The target is a Rap1a immunity protein domain-containing protein from an unclassified Sphingomonas.

Target sequence: MSVGTFLTRADALKAQGIGAMLSPEFAALRDEAKAATRQLRAEDEARRAAGKRPIACVPEGSSVGIMKMLDGLNALSPAEKKQPLKDGYARVLAKRYPCG

Starting nanobody, numbered sequentially along the chain: QVQLQESGGGLVQAGGSLRLSCAASGRTDNIYLMGWFRKAPGKEREFVAAIDYSDNKIYYADSVKGRFAFSRDNAKNTVYLQMNSLKPEDTAVYYCVAIREEPDGIKVFTLEVYWGQGTQVTVSS

The two are predicted to dock like this:
Amino acid sequence: MSVGTFLTRADALKAQGIGAMLSPEFAALRDEAKAATRQLRAEDEARRAAGKRPIACVPEGSSVGIMKMLDGLNALSPAEKKQPLKDGYARVLAKRYPCG
Amino acid sequence: QVQLQESGGGLVQAGGSLRLSCAASGRTDNIYLMGWFRKAPGKEREFVAAIDYSDNKIYYADSVKGRFAFSRDNAKNTVYLQMNSLKPEDTAVYYCVAIREEPDGIKVFTLEVYWGQGTQVTVSS
């Protein structure tokens, strides 16, 4: 799923109000987000095993919550929004916590 | 992990009242939402009432507005559902639900959903 498609579906879900929480659409979007974080974790682990630069350099005690991630994804360029959700997550993290 | 324990269900006559409780334990920080859903036989699970922790607003399904009252006791990590003017249509298993932001190994939060075991509410005519 692209970043753009994810954001469009997330906005449509939010417009339905809190009664749509835990709907099939909520579950589908949550699963897409979890798949993106799982893929990103696997890529980061592979980079570290190969001695390569990590995806991002997050300081100890720092993290990105759901709302901050959504804000970061919305701020991506139109070209970046055409990319897979995993790549959008990677860009938001790399912009927020660069590795030098 | 969040554990949810419901209580307060039972059998009641139409027009009667019940009060449901849901105590949360374990990792109760970063809760985004707590609330109640219900499932009647042959029907899909439906939303009843919830609090959104981001704005502290309480929301109700239209079918229960004015009859049910949601409240929270932060000191006990417990939410309540006061159910008044009960109707046979309110017969269902009532589930407490919590949504929590869970960190992962890359310092990004995901949403995790926790359900209680459910408590039966039966309203006889």

All structures and binding effects described here are computed, not measured.

Would you expect p.Ile106Met/p.Leu111Gly to loosen this binder's hold on the target?

Result: Yes, the predicted hold is far looser. In the starting design, CDR3 residue Ile106 rests against target Leu40 and Arg41, while binder Leu111 covers target Phe26 and Ile66. The variant has no reliable modelled pose. Glycine removes a hydrophobic side chain entirely, a plausible cause, although methionine may contribute.

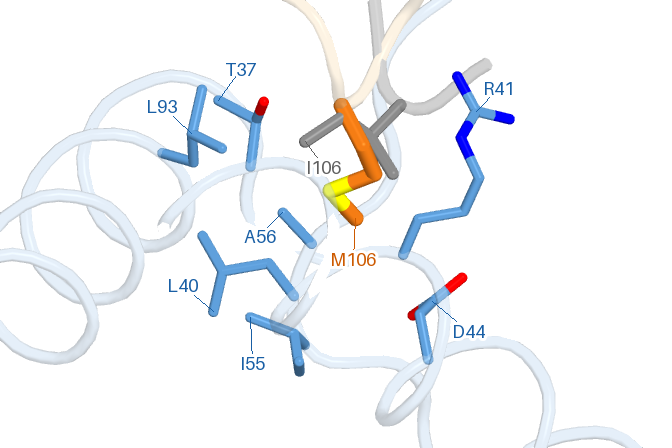
The site of p.Ile106Met near target Leu40 and Arg41, with the old side chain gray, the new one orange and target residues blue. Here and below, any dashes link polar atoms that lie close in one sampled model; some don't hold up in repeat predictions, and the text doesn't count them.

Could p.Phe109Trp/p.Leu111Gln weaken the interaction with the target?

Result: Yes, it likely weakens it greatly. Binder Phe109 in CDR3 lies over target Ser63 and Gly65, and its backbone hydrogen-bonds to that of target Val64. The variant cannot be placed with confidence. Tryptophan may crowd this loop, or polar glutamine may be a poor partner for target Phe26 and Ile66.

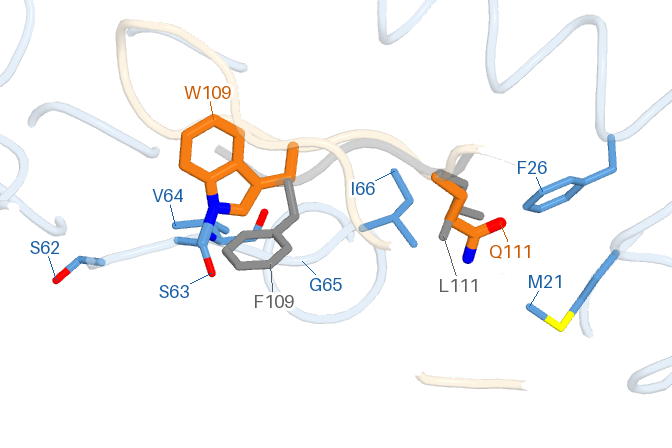
p.Phe109Trp/p.Leu111Gln with target Phe26 and the stretch from Ser62 to Ile66.

Does the p.Ile106Gln/p.Val108Tyr variant outperform the running best at binding?

Result: No, it is predicted to underperform. Binder Gln106 keeps no stable contact. In CDR3, Val108 nestles among target Thr37, Met69, Tyr89 and Leu93, whereas Tyr108 gives up Met69 and Tyr89 for Leu40 and Arg41. Binder residues 107 and 109 lose their backbone bonds to target Val64, suggesting a displaced loop. New polar bonds from binder Asp104 to target Thr37 and Arg41 evidently do not compensate.

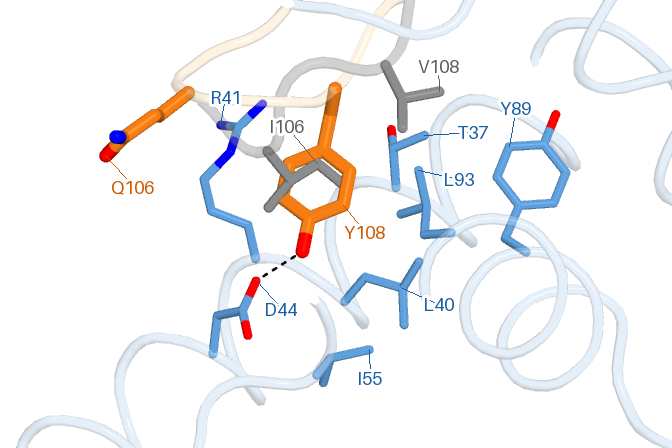
p.Ile106Gln/p.Val108Tyr among target Thr37, Leu40, Arg41, Tyr89 and Leu93.

Does p.Tyr59Phe/p.Asp104Arg render the binder less effective at binding the target?

Result: Yes, far less effective in the prediction. Binder Tyr59 in CDR2 contacts target Ile18, and binder Asp104 in CDR3 only grazes target Thr37. No dependable pose emerges for the variant. Phenylalanine merely drops a hydroxyl, so the charge reversal near positive target Arg41 is the likelier culprit, though it is not tested alone.

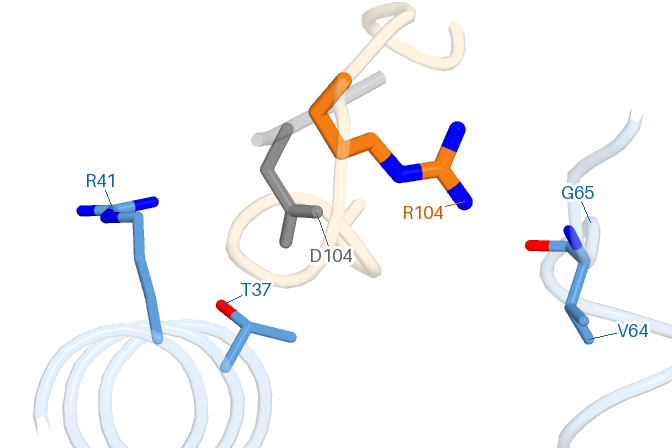
p.Asp104Arg laid onto the earlier design's pose, near target Thr37 and Arg41.

How would binding to the target shift if the binder took on p.Tyr59Val/p.Leu111Gly?

Result: It would likely weaken sharply. Valine removes the ring that meets target Ile18, and glycine again strips the cover from target Phe26 and Ile66. The modelled arrangement is too uncertain to read. Binder Leu111 has now been replaced in three strongly unfavorable variants, which suggests that it matters.

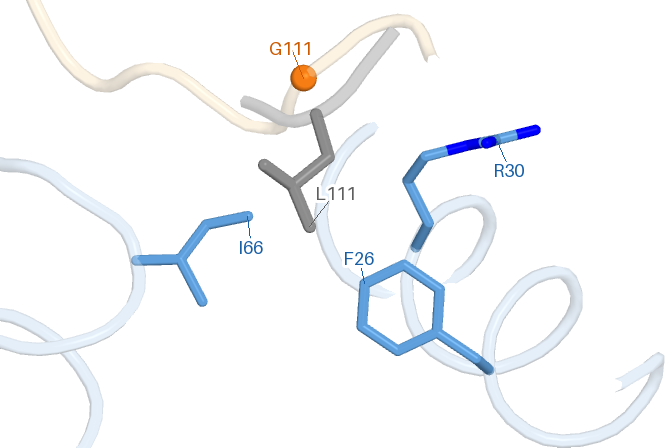
p.Leu111Gly beside target Phe26, Arg30 and Ile66.

Weaker or stronger: the binder with p.Lys107Tyr/p.Phe109Ser?

Result: Neither; predicted binding is about the same. In CDR3, Tyr107 keeps lysine's contact with target Val58, leaves Ser63, reaches Leu93 and hydrogen-bonds to Asp44. Binder Ser109 trades the ring's packing for a hydrogen bond to target Ser63, and binder Val108 slips off target Met69. Both backbone bonds to target Val64 survive, which may explain the tolerance. The starting design remains the running best.

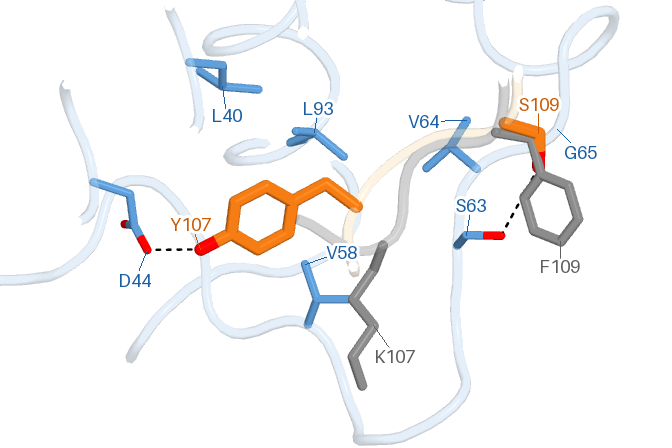
p.Lys107Tyr/p.Phe109Ser with target Asp44, Val58, Ser63, Val64 and Leu93.

Would you expect p.Asp104Thr/p.Phe109Leu to loosen this binder's hold on the target?

Result: No, it is predicted to tighten it. Binder Thr104 settles against target Thr37, which aspartate only brushed. Binder Leu109 preserves the contacts with target Ser63 and Gly65 and the backbone bond to Val64, so the ring appears dispensable. Binder Lys107 leaves target Ser63, and binder Val113 leaves target Phe26. Either substitution could supply the gain, and both enter the running best.

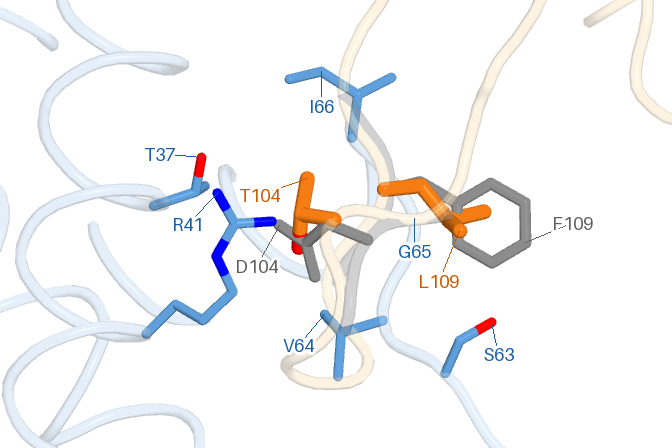
p.Asp104Thr/p.Phe109Leu near target Thr37, Ser63, Val64 and Gly65.

Could p.Lys107Asp/p.Val108Tyr weaken the interaction with the target?

Result: Yes, it should weaken it substantially. Binder Asp107 touches target Val58 and Leu93 but loses the backbone bond to Val64. Binder Tyr108 abandons target Met69, Tyr89 and Leu93 for Thr37 and Arg41, while binder Thr104 and Ile106 lose helix contacts. As before, tyrosine seems too large for valine's niche, and aspartate may add to the damage.

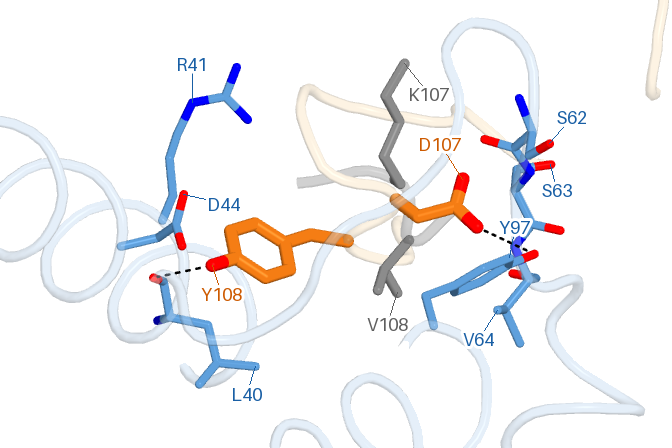
p.Lys107Asp/p.Val108Tyr with target Leu40, Arg41, Asp44 and Val64.

Does the p.Tyr32Phe/p.Thr110Val variant outperform the running best at binding?

Result: Yes, it outperforms in the prediction. In CDR1, Tyr32 only skims target Met21 and Met67, whereas Phe32 sits against Ile66 and Met67. In CDR3, Val110 keeps threonine's contact with target Lys34, though not Thr37. Binder Leu109 also gains packing with target Val64, and binder Val113 regains target Phe26. Each substitution removes a hydroxyl, which plausibly suits these nonpolar contacts. Both are carried forward.

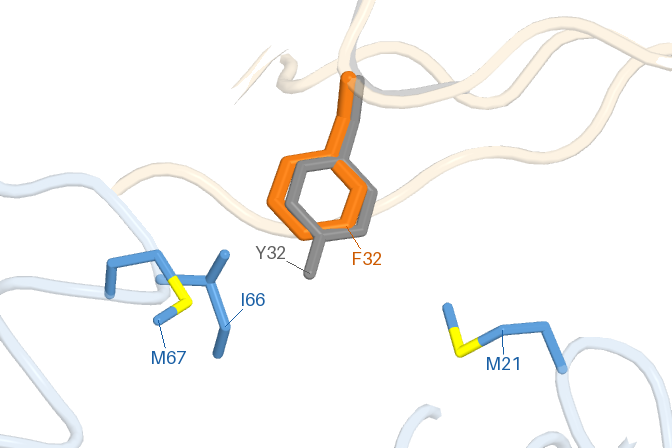
p.Tyr32Phe beside target Met21, Ile66 and Met67.

Does p.Leu33Lys/p.Leu111Ile render the binder less effective at binding the target?

Result: Yes, it is modelled as less effective. In CDR1, Lys33 retains target Ile18 and adds Met21, while binder Ile111 retains target Phe26 and Ile66 and adds Arg30. However, binder Phe32 loses target Met67, and binder Leu109 loses its packing against target Val64. A charge beside hydrophobic residues, or isoleucine's different branching, may cost more than the added contacts return.

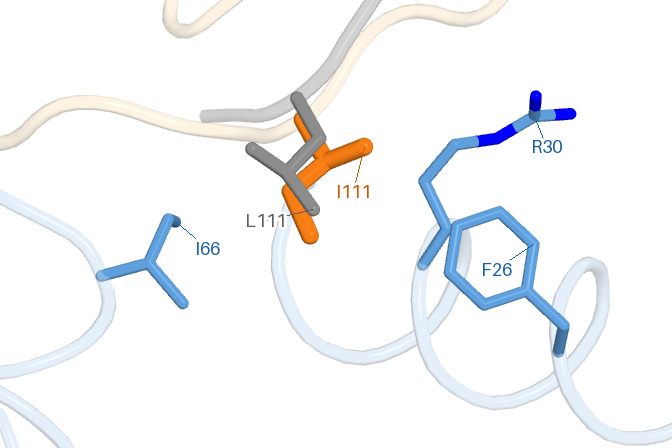
p.Leu111Ile with target Phe26, Arg30 and Ile66.

How would binding to the target shift if the binder took on p.Thr104Ile/p.Leu109Val?

Result: It would likely weaken. Binder Ile104 meets target Thr37 as threonine does. Binder Val109 keeps its backbone bond but shifts from target Ser63 toward Ile66, and binder Ile106 trades target Thr37 for Asp44, Ile55 and Leu93. Valine branches at the beta carbon, next to the backbone, which may fit this loop less well.

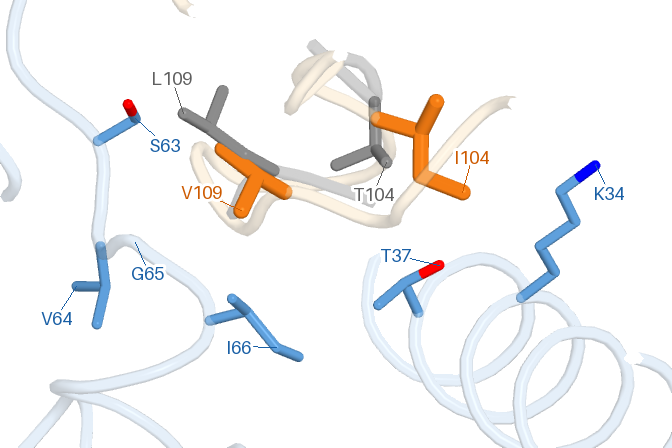
p.Thr104Ile/p.Leu109Val near target Thr37 and the stretch from Ser63 to Ile66.

Weaker or stronger: the binder with p.Leu109Thr/p.Glu112Tyr?

Result: Weaker, by prediction. Binder Thr109 keeps the backbone bond to target Val64 and adds a hydrogen bond to the Ile66 backbone, but of leucine's packing partners only Gly65 remains. In CDR3, Tyr112 touches target Lys34 but cannot form glutamate's salt bridge with it. Either loss could account for the decline.

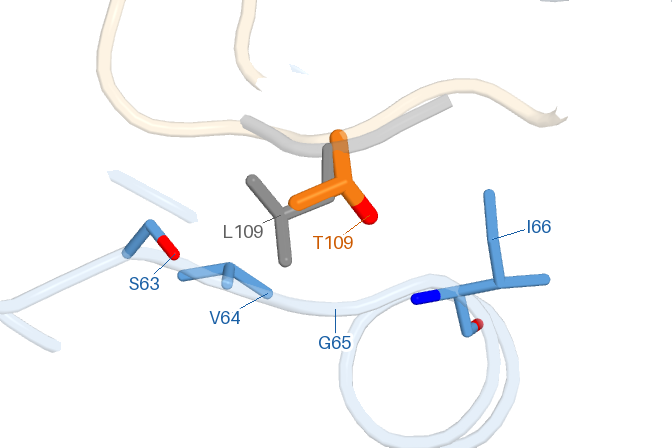
p.Leu109Thr against target Ser63, Val64, Gly65 and Ile66.

Would you expect p.Ile99Leu/p.Leu109Ile to loosen this binder's hold on the target?

Result: Yes, the computed hold loosens markedly. In CDR3, Leu99 adds target Leu22 to isoleucine's contact with Met21, and Ile109 adds target Ile66 to leucine's contacts. Yet binder Phe32 moves from target Ile66 and Met67 to Met21, and framework Phe47 loses target Ile18. Merely moving side-chain branches seems able to unsettle distant contacts.

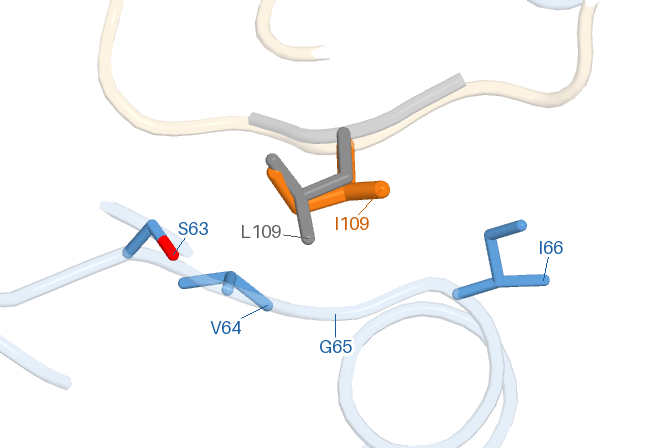
p.Leu109Ile alongside target Ser63, Val64, Gly65 and Ile66.

Could p.Met34Ser/p.Asp52Leu weaken the interaction with the target?

Result: Unlikely; it should strengthen it. Binder position 34 in CDR1 has no lasting target contact as methionine or serine, and position 52 in CDR2 only brushes target Ile18 as aspartate or leucine. Binder Leu111 gains target Arg30, but the contacts do not really explain the improvement. Removing a charge near hydrophobic Ile18 might help. Both substitutions join the running best.

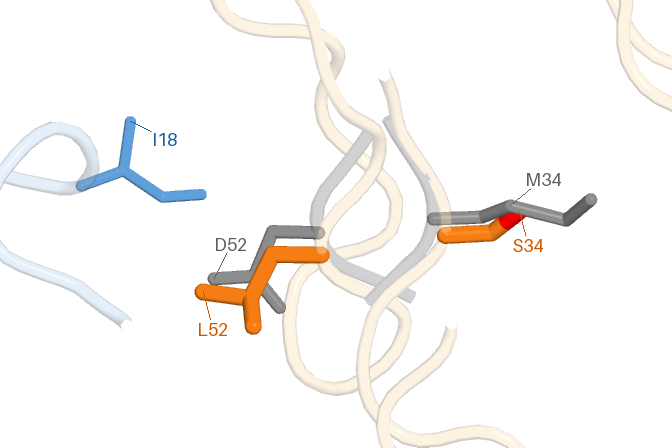
p.Met34Ser/p.Asp52Leu with target Ile18.

Does the p.Phe32Leu/p.Leu111Ile variant outperform the running best at binding?

Result: No, it is expected to underperform. Binder Leu32 loses target Met67 and hardly reaches Ile66, both of which phenylalanine contacts. Binder Ile111 keeps target Arg30 and Ile66 but loses Phe26. Both positions stay hydrophobic, so reach and shape probably matter too.

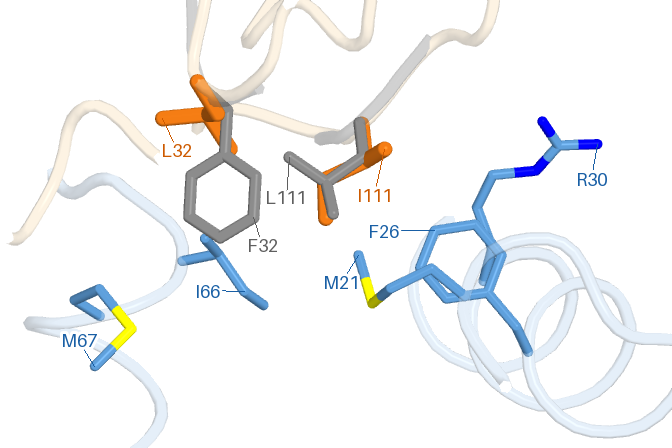
p.Phe32Leu/p.Leu111Ile among target Phe26, Arg30, Ile66 and Met67.

Does p.Ile106Trp/p.Lys107Ser render the binder less effective at binding the target?

Result: Yes, the prediction is less effective binding. Binder Trp106 keeps target Leu40 and Arg41 and extends to Asp44 and Leu93, but loses Thr37. Binder Ser107 preserves lysine's contact with target Val58 and its backbone bond to Val64. The bulky ring is the more evident suspect, although the two effects are not separated.

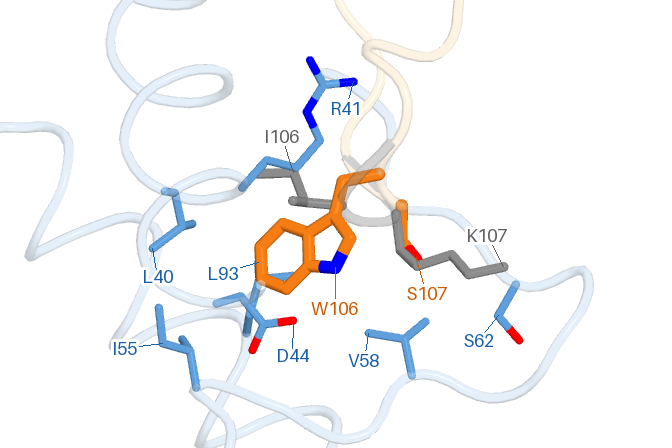
p.Ile106Trp/p.Lys107Ser with target Leu40, Arg41, Asp44, Val58 and Leu93.

How would binding to the target shift if the binder took on p.Ile99Leu/p.Leu111Met?

Result: It would likely weaken. Binder Leu99 spreads from target Leu22 to Met21 and Phe26, while binder Met111 lets go of Phe26 and keeps Arg30 and Ile66. Binder Phe32 loses target Ile66, as it does in the earlier Leu99 variant, hinting that leucine here disturbs the seating of CDR1.

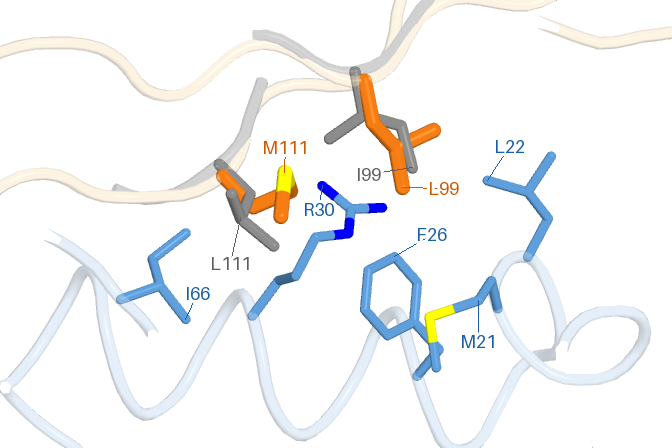
p.Ile99Leu/p.Leu111Met among target Met21, Leu22, Phe26, Arg30 and Ile66.

Weaker or stronger: the binder with p.Lys107Gly/p.Val108Ser?

Result: Neither; the two are predicted to bind about equally. Binder Gly107 loses target Val58 but keeps the backbone bond to Val64. Binder Ser108 retains only target Tyr89, giving up Thr37, Met69 and Leu93. That so much packing can go is surprising, and suggests that backbone pairing matters more here than filling the niche. The running best is retained.

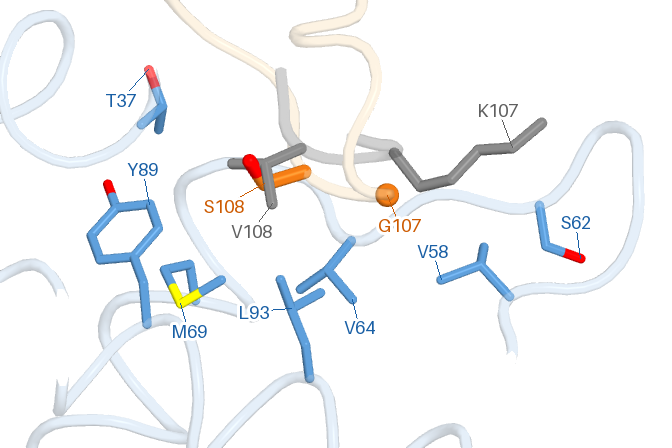
p.Lys107Gly/p.Val108Ser with target Val58, Val64, Met69, Tyr89 and Leu93.

The best design overall carries p.Tyr32Phe/p.Met34Ser/p.Asp52Leu/p.Asp104Thr/p.Phe109Leu/p.Thr110Val. Its modelled interface is confident, and it is predicted to bind far better than the starting design.

Final sequence: QVQLQESGGGLVQAGGSLRLSCAASGRTDNIFLSGWFRKAPGKEREFVAAILYSDNKIYYADSVKGRFAFSRDNAKNTVYLQMNSLKPEDTAVYYCVAIREEPTGIKVLVLEVYWGQGTQVTVSS

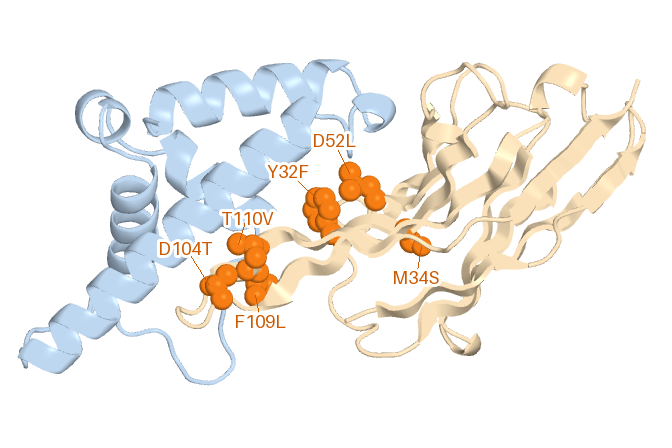
The whole final complex, with the target pale blue, the binder pale orange and side chains that differ from the start as orange spheres.

What does this target want from a binder? Because substitutions come in pairs, preferences at single positions are inferences. The predictions favor a CDR3 whose backbone at 107 and 109 pairs with target Val64. Binder position 107 tolerates very different side chains while that pairing holds, and 108 accepts small valine or serine. Leucine is favored both at 109, over the target's Ser63 and Gly65, and at 111, against its Phe26, Arg30 and Ile66.

Along the target helix from Lys34 to Arg41, the predictions favor binder Thr104, Ile106 and Val110, with Glu112 supplying a salt bridge to Lys34. They also favor binder Phe32 against target Ile66 and Met67, and the Ser34/Leu52 pair for less clear reasons. The final model keeps binder Leu33, Phe47 and Tyr59 on target Ile18, and binder Phe37, Val97, Ile99, Val113 and Trp115 around target Leu22, though most of these are never varied.

The predictions argue against replacing binder Leu111, and against tyrosine at 108, beta-branched residues at 109, leucine at 99, tryptophan at 106 and arginine at 104. They favor well-fitted, mostly nonpolar side chains that preserve the backbone pairing over substitutions that simply touch more of the target.